The target is a BON domain-containing protein from the Pseudomonas syringae group, possibly just one domain of it. The site considered here spans strands, loops and part of a helix.

Target sequence: MGLDNLLVIRSKVDIQDIKRLIEEALARSSELDPTRIRICADGDQVKLEGTVHRWRERKAVEHIAWAVPGVKHVENHLLIT

Starting antibody Fv: VH: EVQLQESGPGLVKPSETLSLTCTVSGFSVTSYEISWVRQPPGKGLEWLGVMDVFGRAHYNSVFKSRLTISKDNSKNQVSLKLSSVTAADTAVYYCARINNTSLDLDYWGQGTLVTVSS VL: DIVLTQSPDSLAVSLGERATINCRASESADSDGVKLLHWFQQKPGQPPKLLIYRGSDRASGIPDRFSGSGSRTDFTLTISSLQAEDVAVYYCHQTVSVPQTFGGGTKVEIK

The predicted pose of the binder on its target:
Amino acid sequence: MGLDNLLVIRSKVDIQDIKRLIEEALARSSELDPTRIRICADGDQVKLEGTVHRWRERKAVEHIAWAVPGVKHVENHLLIT
Amino acid sequence: EVQLQESGPGLVKPSETLSLTCTVSGFSVTSYEISWVRQPPGKGLEWLGVMDVFGRAHYNSVFKSRLTISKDNSKNQVSLKLSSVTAADTAVYYCARINNTSLDLDYWGQGTLVTVSS
Amino acid sequence: DIVLTQSPDSLAVSLGERATINCRASESADSDGVKLLHWFQQKPGQPPKLLIYRGSDRASGIPDRFSGSGSRTDFTLTISSLQAEDVAVYYCHQTVSVPQTFGGGTKVEIK
């Protein structure tokens, strides 16, 4: 009936939304500075770049990225300053 | 096989700009950060800066007014320019790769000696 | 900036004996329990080679006689039984902060 259309629509929205959802989750965090972090999302693959102040923050950004539906790969390139 | 190779002029005149290139193979500069480190003859290692995968550089504040690090993703290269050089800038210059998992420097180039002399 | 102070500046050790190198950081090189302090070996005319990462983990191919210990501001590299090929300069390096500084080096020689 409309299942194929629903799956196509949901798939496109999920891919286009991954970067935005990660950025929104970063903005809600009280411990992270989202202005120092850049997200590159290509399909279901995410690269994390920029700087954080400590190891825990590096892991926190990584966990936020993995928590977004549709993310299947995360590359962490964050440096500690 | 991971390799890094520094290249550039071995002799630079005082007040001019030192210009070096790090060419890498076995990995991409879009996937790993590259640091520049130098060593004056008979002295220790000095960290100069790092080029991240998005093309932003982070500098040692001692050198930041004279130092530019850039990269060319299509050539798989990271370059170093140090302006207004003096004899104190005579050193072996290395590029090295940051390990993304542990943030150490896991692979180094062989280094290239740059002499600043009239 | 984090200053890494190595001691001694040079060290003469008999073959088969223990060599101990210290690195003191002006601020903690730990971040959330992770030691971002690394050790390098440099032989004349060669680039530095990674020996120990994250305070105590041996890099691939590094013999068991090399070990790292310590935390926060005080770190130690130990060579349990010095071999002739261990004559080199040893450097500590921190990546807990930018600039990612090095220690001044410790030269190890055969007595």

The strands contribute R38 to C40, K47, E49, E75 and N76, and the helix W55, R56 and R58. The loops supply G50, T51, R54 and H77 to T81.

Antibody residues are marked VH or VL and numbered sequentially along each chain; unmarked residues are the target's. Every structure and binding outcome here is computed, not measured. Each mutant is compared with the baseline, the best design so far. The first baseline is the starting Fv, which has no reliably modelled pose.

## Mutant 1: VL D32→G

VL D32→G, in CDR-L1, is expected to hurt binding. Glycine removes a negative charge and loosens the backbone, but neither version docks reliably, so contacts cannot explain the result.

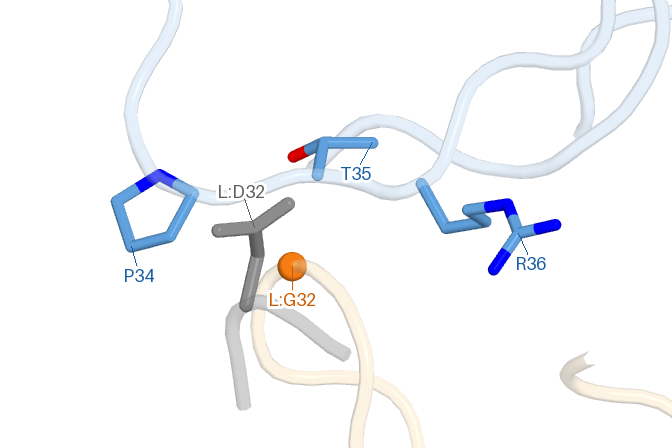
VL D32→G near target P34, T35 and R36, with the old binder overlaid on the new pose, the old side chain gray, the new residue orange and target residues blue. The close-ups each come from a single predicted structure, whose polar contacts are dashed; the description keeps to bonds found in a majority of the models.

## Mutant 2: VH L103→T / VL D32→A

For VH L103→T / VL D32→A, the predicted effect is negative. CDR-H3 trades leucine for a smaller, polar residue, and CDR-L1 loses its charge at this position. The pose remains uncertain, and the two effects cannot be separated.

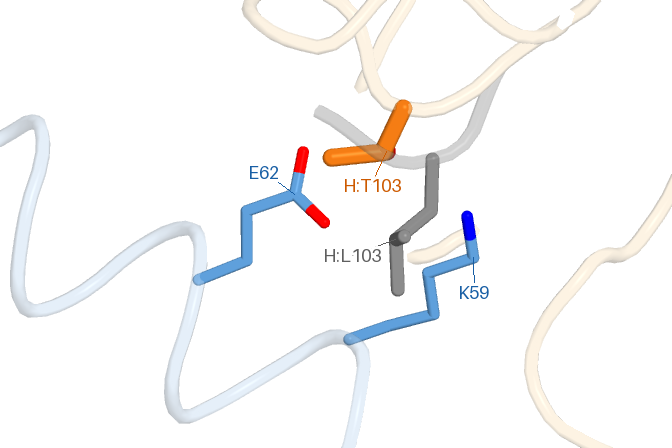
VH L103→T near target K59 and E62, with the old binder overlaid on the new pose.

## Mutant 3: VH F54→N / VH N100→E

The pair VH F54→N / VH N100→E is expected to hurt. It replaces a CDR-H2 aromatic ring with an amide and adds an acid to CDR-H3, with no dependable pose to show which matters.

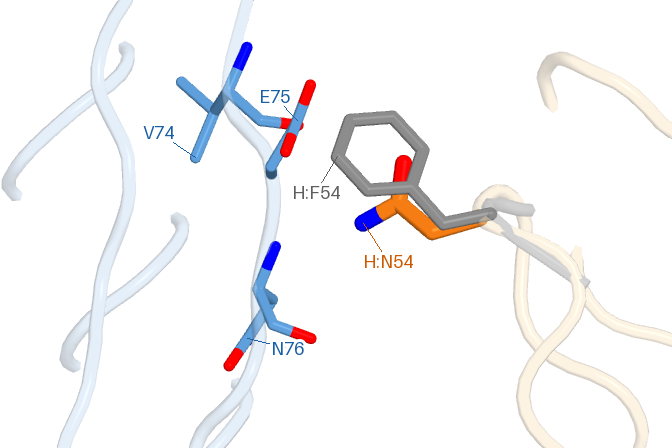
VH F54→N near target V74, E75 and N76, with the old binder overlaid on the new pose.

## Mutant 4: VL D32→I

VL D32→I has a negative predicted effect, again without a trustworthy pose. Both a minimal and a bulky hydrophobic replacement now fare worse than aspartate, suggesting that its charge or polarity is useful. The starting Fv remains the baseline.

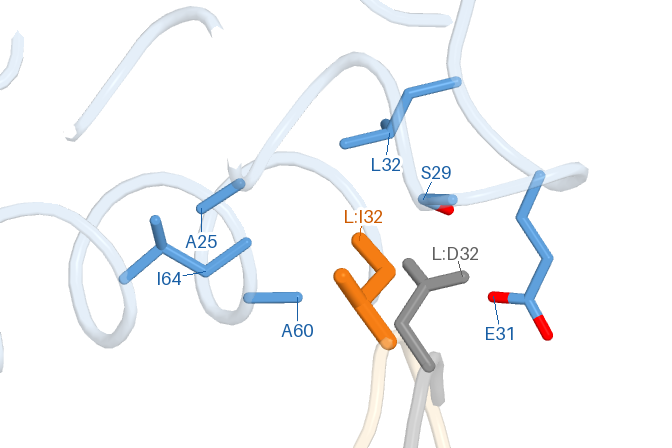
VL D32→I near target E31, L32, A60 and I64, with the old binder overlaid on the new pose.

## Mutant 5: VH E33→L / VH T101→D

With VH E33→L / VH T101→D, the predicted effect is strongly positive, and a credible pose appears. VH L33, in CDR-H1, rests against H77 and L79, while VH D101, in CDR-H3, only grazes W55 and R58.

Leucine plausibly suits this patch because it covers nonpolar surface without burying a charge. The aspartate may complement the basic helix, so neither change earns sole credit. Both enter the baseline.

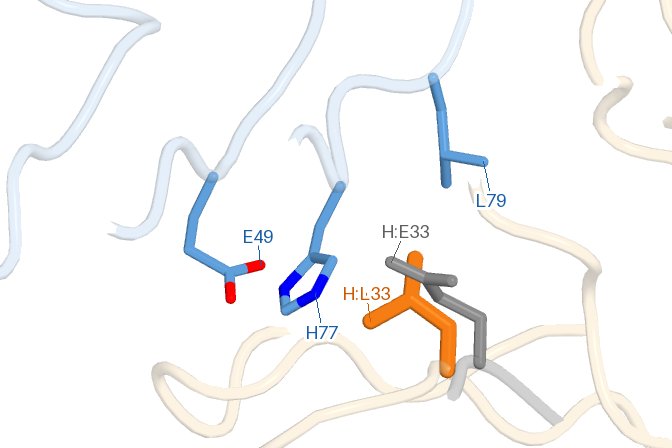
VH E33→L with target E49, H77 and L79.

## Mutant 6: VH F54→L

VH F54→L leaves predicted binding about level. Leucine lies against R38 and E49 just as phenylalanine does, so in this baseline either hydrophobic side chain seems able to cover their aliphatic portions. The change is not kept.

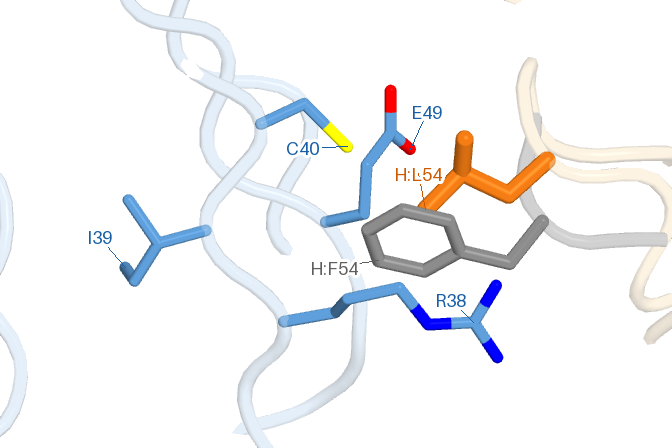
VH F54→L with target R38, I39, C40 and E49.

## Mutant 7: VH L103→F / VL R54→P

VH L103→F / VL R54→P is expected to hurt badly. In the baseline, VH L103 sits against R58 and I80, and VL R54, in CDR-L2, brushes W55. The mutant no longer has a reliable pose. The larger ring may crowd the interface, or proline may distort CDR-L2.

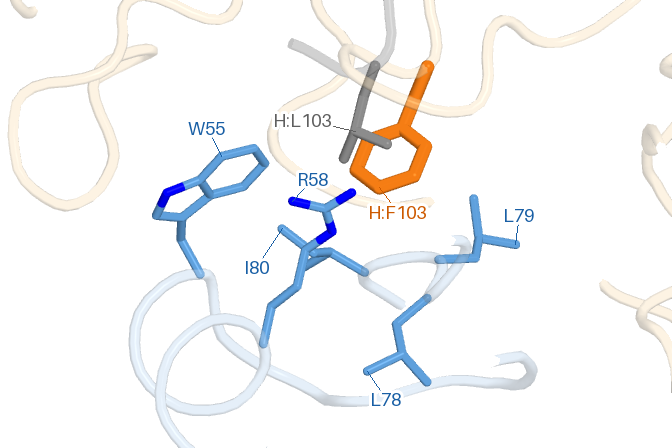
VH L103→F with target W55, R58 and L78 to I80.

## Mutant 8: VL S97→N

The predicted effect of VL S97→N is roughly neutral. This CDR-L3 serine hardly reaches I80 and T81, whereas asparagine leans on T81. Elsewhere, VH V53 gains a backbone hydrogen bond to E49, but VH R56 approaches the like-charged R38. These shifts may cancel, and serine stays.

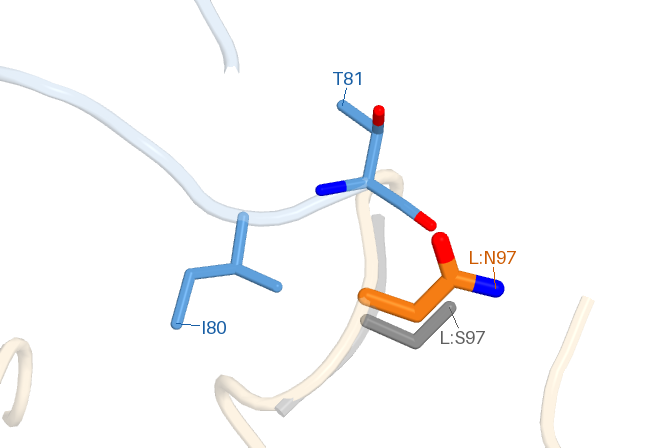
VL S97→N with target I80 and T81.

## Mutant 9: VH N100→S / VH L103→I

Together, VH N100→S / VH L103→I are expected to help greatly. Serine keeps the backbone hydrogen bond to R58 and adds contact with H77. Isoleucine lies against W55 and R58, where leucine met R58 and I80.

Elsewhere, VH Y32 reaches H77, and VH R56 bonds to the T35 backbone while nearing the positive R36. Hydrogen bonds from the VH T30 backbone to K47 and between the VL V98 and I80 backbones disappear. A smaller residue and a differently branched one may seat CDR-H3 better, though their shares are unknown. This mutant becomes the baseline.

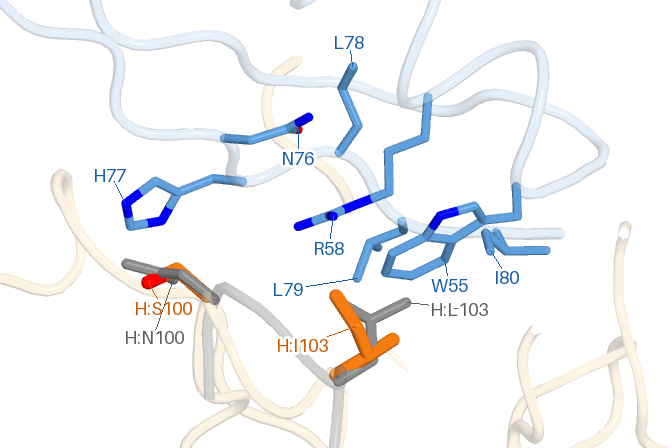
VH N100→S / VH L103→I with target W55, R58, H77 and I80.

## Mutant 10: VH T30→W

For VH T30→W, the predicted effect is strongly negative. Threonine, in CDR-H1, scarcely meets K47 and E49. Tryptophan presses against K47 and forms a backbone hydrogen bond to it, while VH R56 loses its bond to T35. The contacts do not explain so large a drop; the bulky indole may disturb the fit.

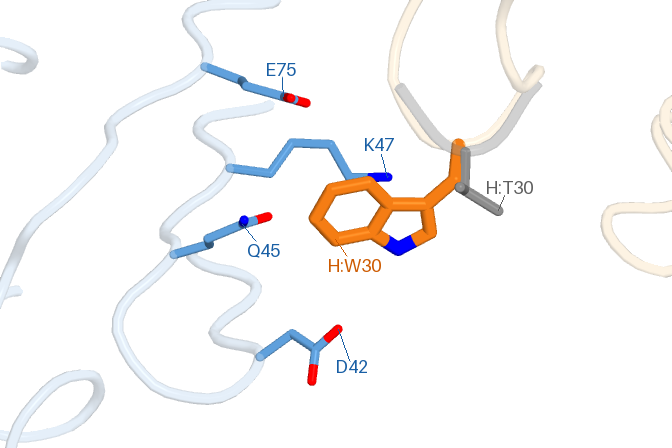
VH T30→W near target D42, Q45, K47 and E75, with the old binder overlaid on the new pose.

## Mutant 11: VH D52→F

VH D52→F is expected to help. The CDR-H2 aspartate contacts T51, whereas phenylalanine spreads over E49, G50 and L79. VH V50 gains contact with L79, VH L33 with H77, and the VH T30 backbone bonds to K47 again. In exchange, VH S31 and VH Y32 lose their contacts with H77, and VH V53 leaves R38.

The ring probably fills the space left by G50's lack of a side chain, while removing an acid near E49. It joins the baseline.

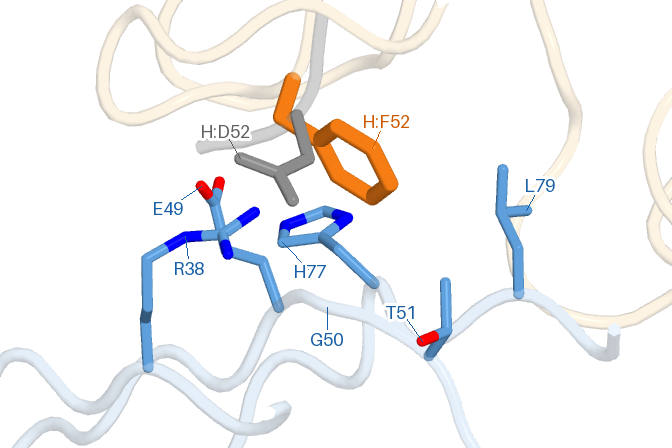
VH D52→F with target E49, G50, T51 and L79.

## Mutant 12: VL S97→N

On this baseline, VL S97→N makes little predicted difference. Serine's faint contact with I80 and T81 gives way to a hydrogen bond to T81, and VL D32 gains a salt bridge with target R56. Such polar contacts may only repay the cost of displacing water. Serine is retained.

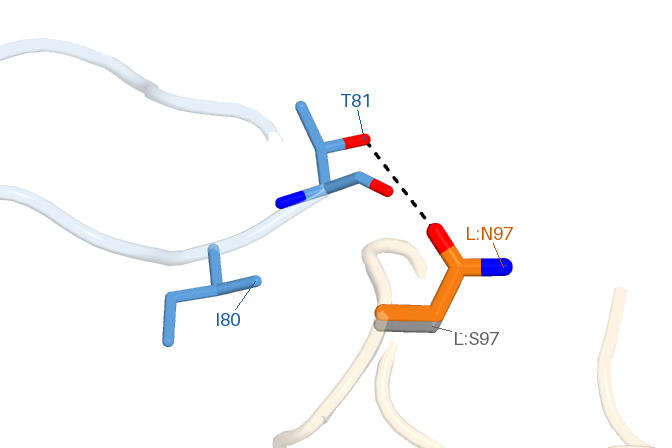
VL S97→N with target I80 and T81.

## Mutant 13: VH R56→E / VL V96→I

VH R56→E / VL V96→I is expected neither to help nor to hurt. Glutamate, in CDR-H2, keeps contact with R38 and removes the pairing of positive charges, but forms no salt bridge. Isoleucine, in CDR-L3, skims I80 and T81 as valine does. The repulsion may be minor, unless the two changes offset each other. Neither is kept.

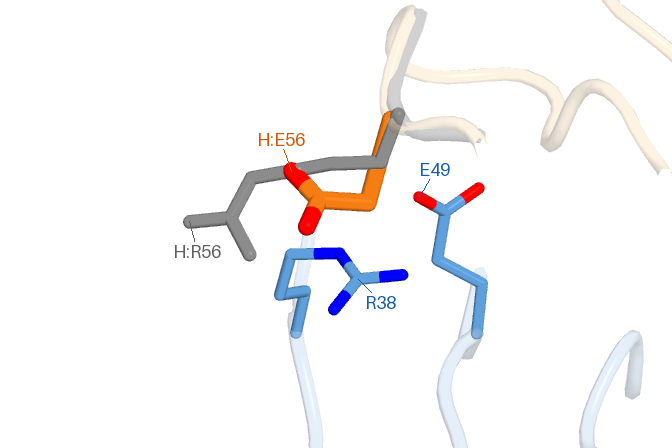
VH R56→E with target R38 and E49.

## Mutant 14: VH F52→L

The predicted effect of VH F52→L is negative. Leucine keeps E49 but gives up G50 and L79, and VH V50 and VH I98 also lose L79. New contacts of VH H58 with T51 and VL D32 with target R54 do not compensate. Hydrophobicity alone seems insufficient; the ring's reach and flat shape probably hold this cluster together.

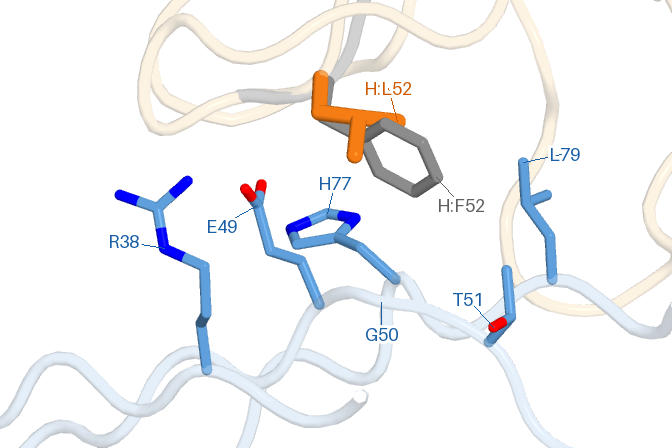
VH F52→L with target E49, G50 and L79.

## Mutant 15: VH F54→Y

VH F54→Y is expected to hurt. Phenylalanine now covers R38, I39, C40, K47 and E49. Tyrosine retains only R38 and E49, along with the backbone hydrogen bond to E49. VH R56 also leaves R38, while VH S100 gains H77. The added hydroxyl may be hard to accommodate against the strands.

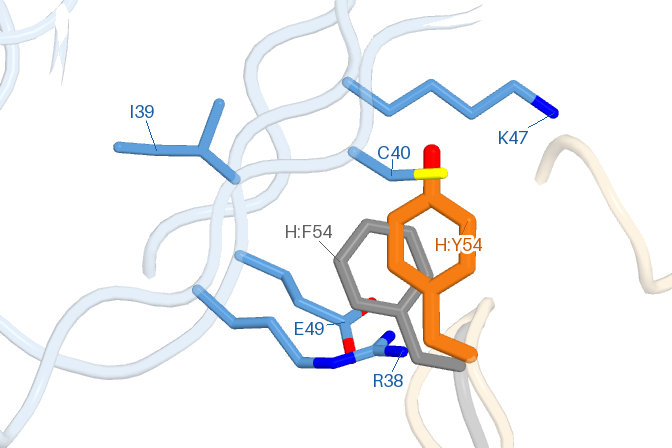
VH F54→Y with target R38, I39, C40, K47 and E49.

## The resulting design

Mutant 11 is the best overall, carrying VH E33→L / VH D52→F / VH N100→S / VH T101→D / VH L103→I. Its interface is confidently modelled, and its predicted binding is far better than the start's.

Final sequence: VH: EVQLQESGPGLVKPSETLSLTCTVSGFSVTSYLISWVRQPPGKGLEWLGVMFVFGRAHYNSVFKSRLTISKDNSKNQVSLKLSSVTAADTAVYYCARINSDSIDLDYWGQGTLVTVSS VL: DIVLTQSPDSLAVSLGERATINCRASESADSDGVKLLHWFQQKPGQPPKLLIYRGSDRASGIPDRFSGSGSRTDFTLTISSLQAEDVAVYYCHQTVSVPQTFGGGTKVEIK

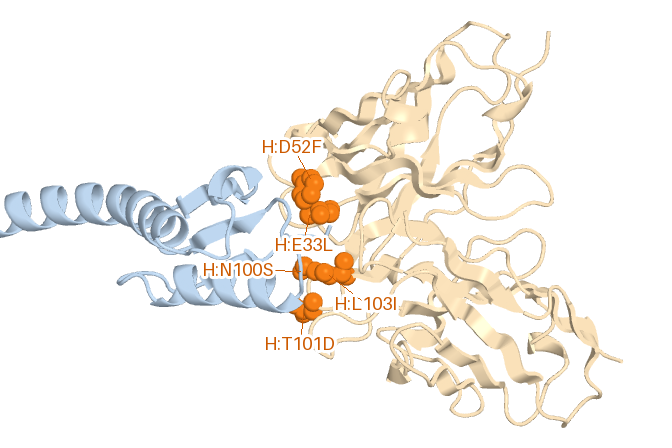
The final complex, with the target pale blue, the binder pale orange and side chains that differ from the start as orange spheres.

## What the target wants

The predictions favor a hydrophobic cluster around L79, built from VH L33, VH V50, VH F52 and VH I98. Phenylalanine beats both aspartate and leucine at VH 52. VH F54 covers the neighboring strands, where leucine was tolerated in an earlier baseline. Backbone hydrogen bonds tie VH T30 to K47, and VH V53 and VH F54 to E49.

At the helix, the favored design has a small VH S100 bonded through its backbone to R58, and aliphatic VH I103, VL V34 and VL L36 against W55. The acidic VL D32 pairs with target R54 and bonds to the backbone of target W55 and R56.

The predictions argue against tryptophan at VH 30, tyrosine at VH 54, nonpolar replacements for VL D32, and the combination VH L103→F / VL R54→P. Extra contact from VL 97 to T81 brings no expected gain.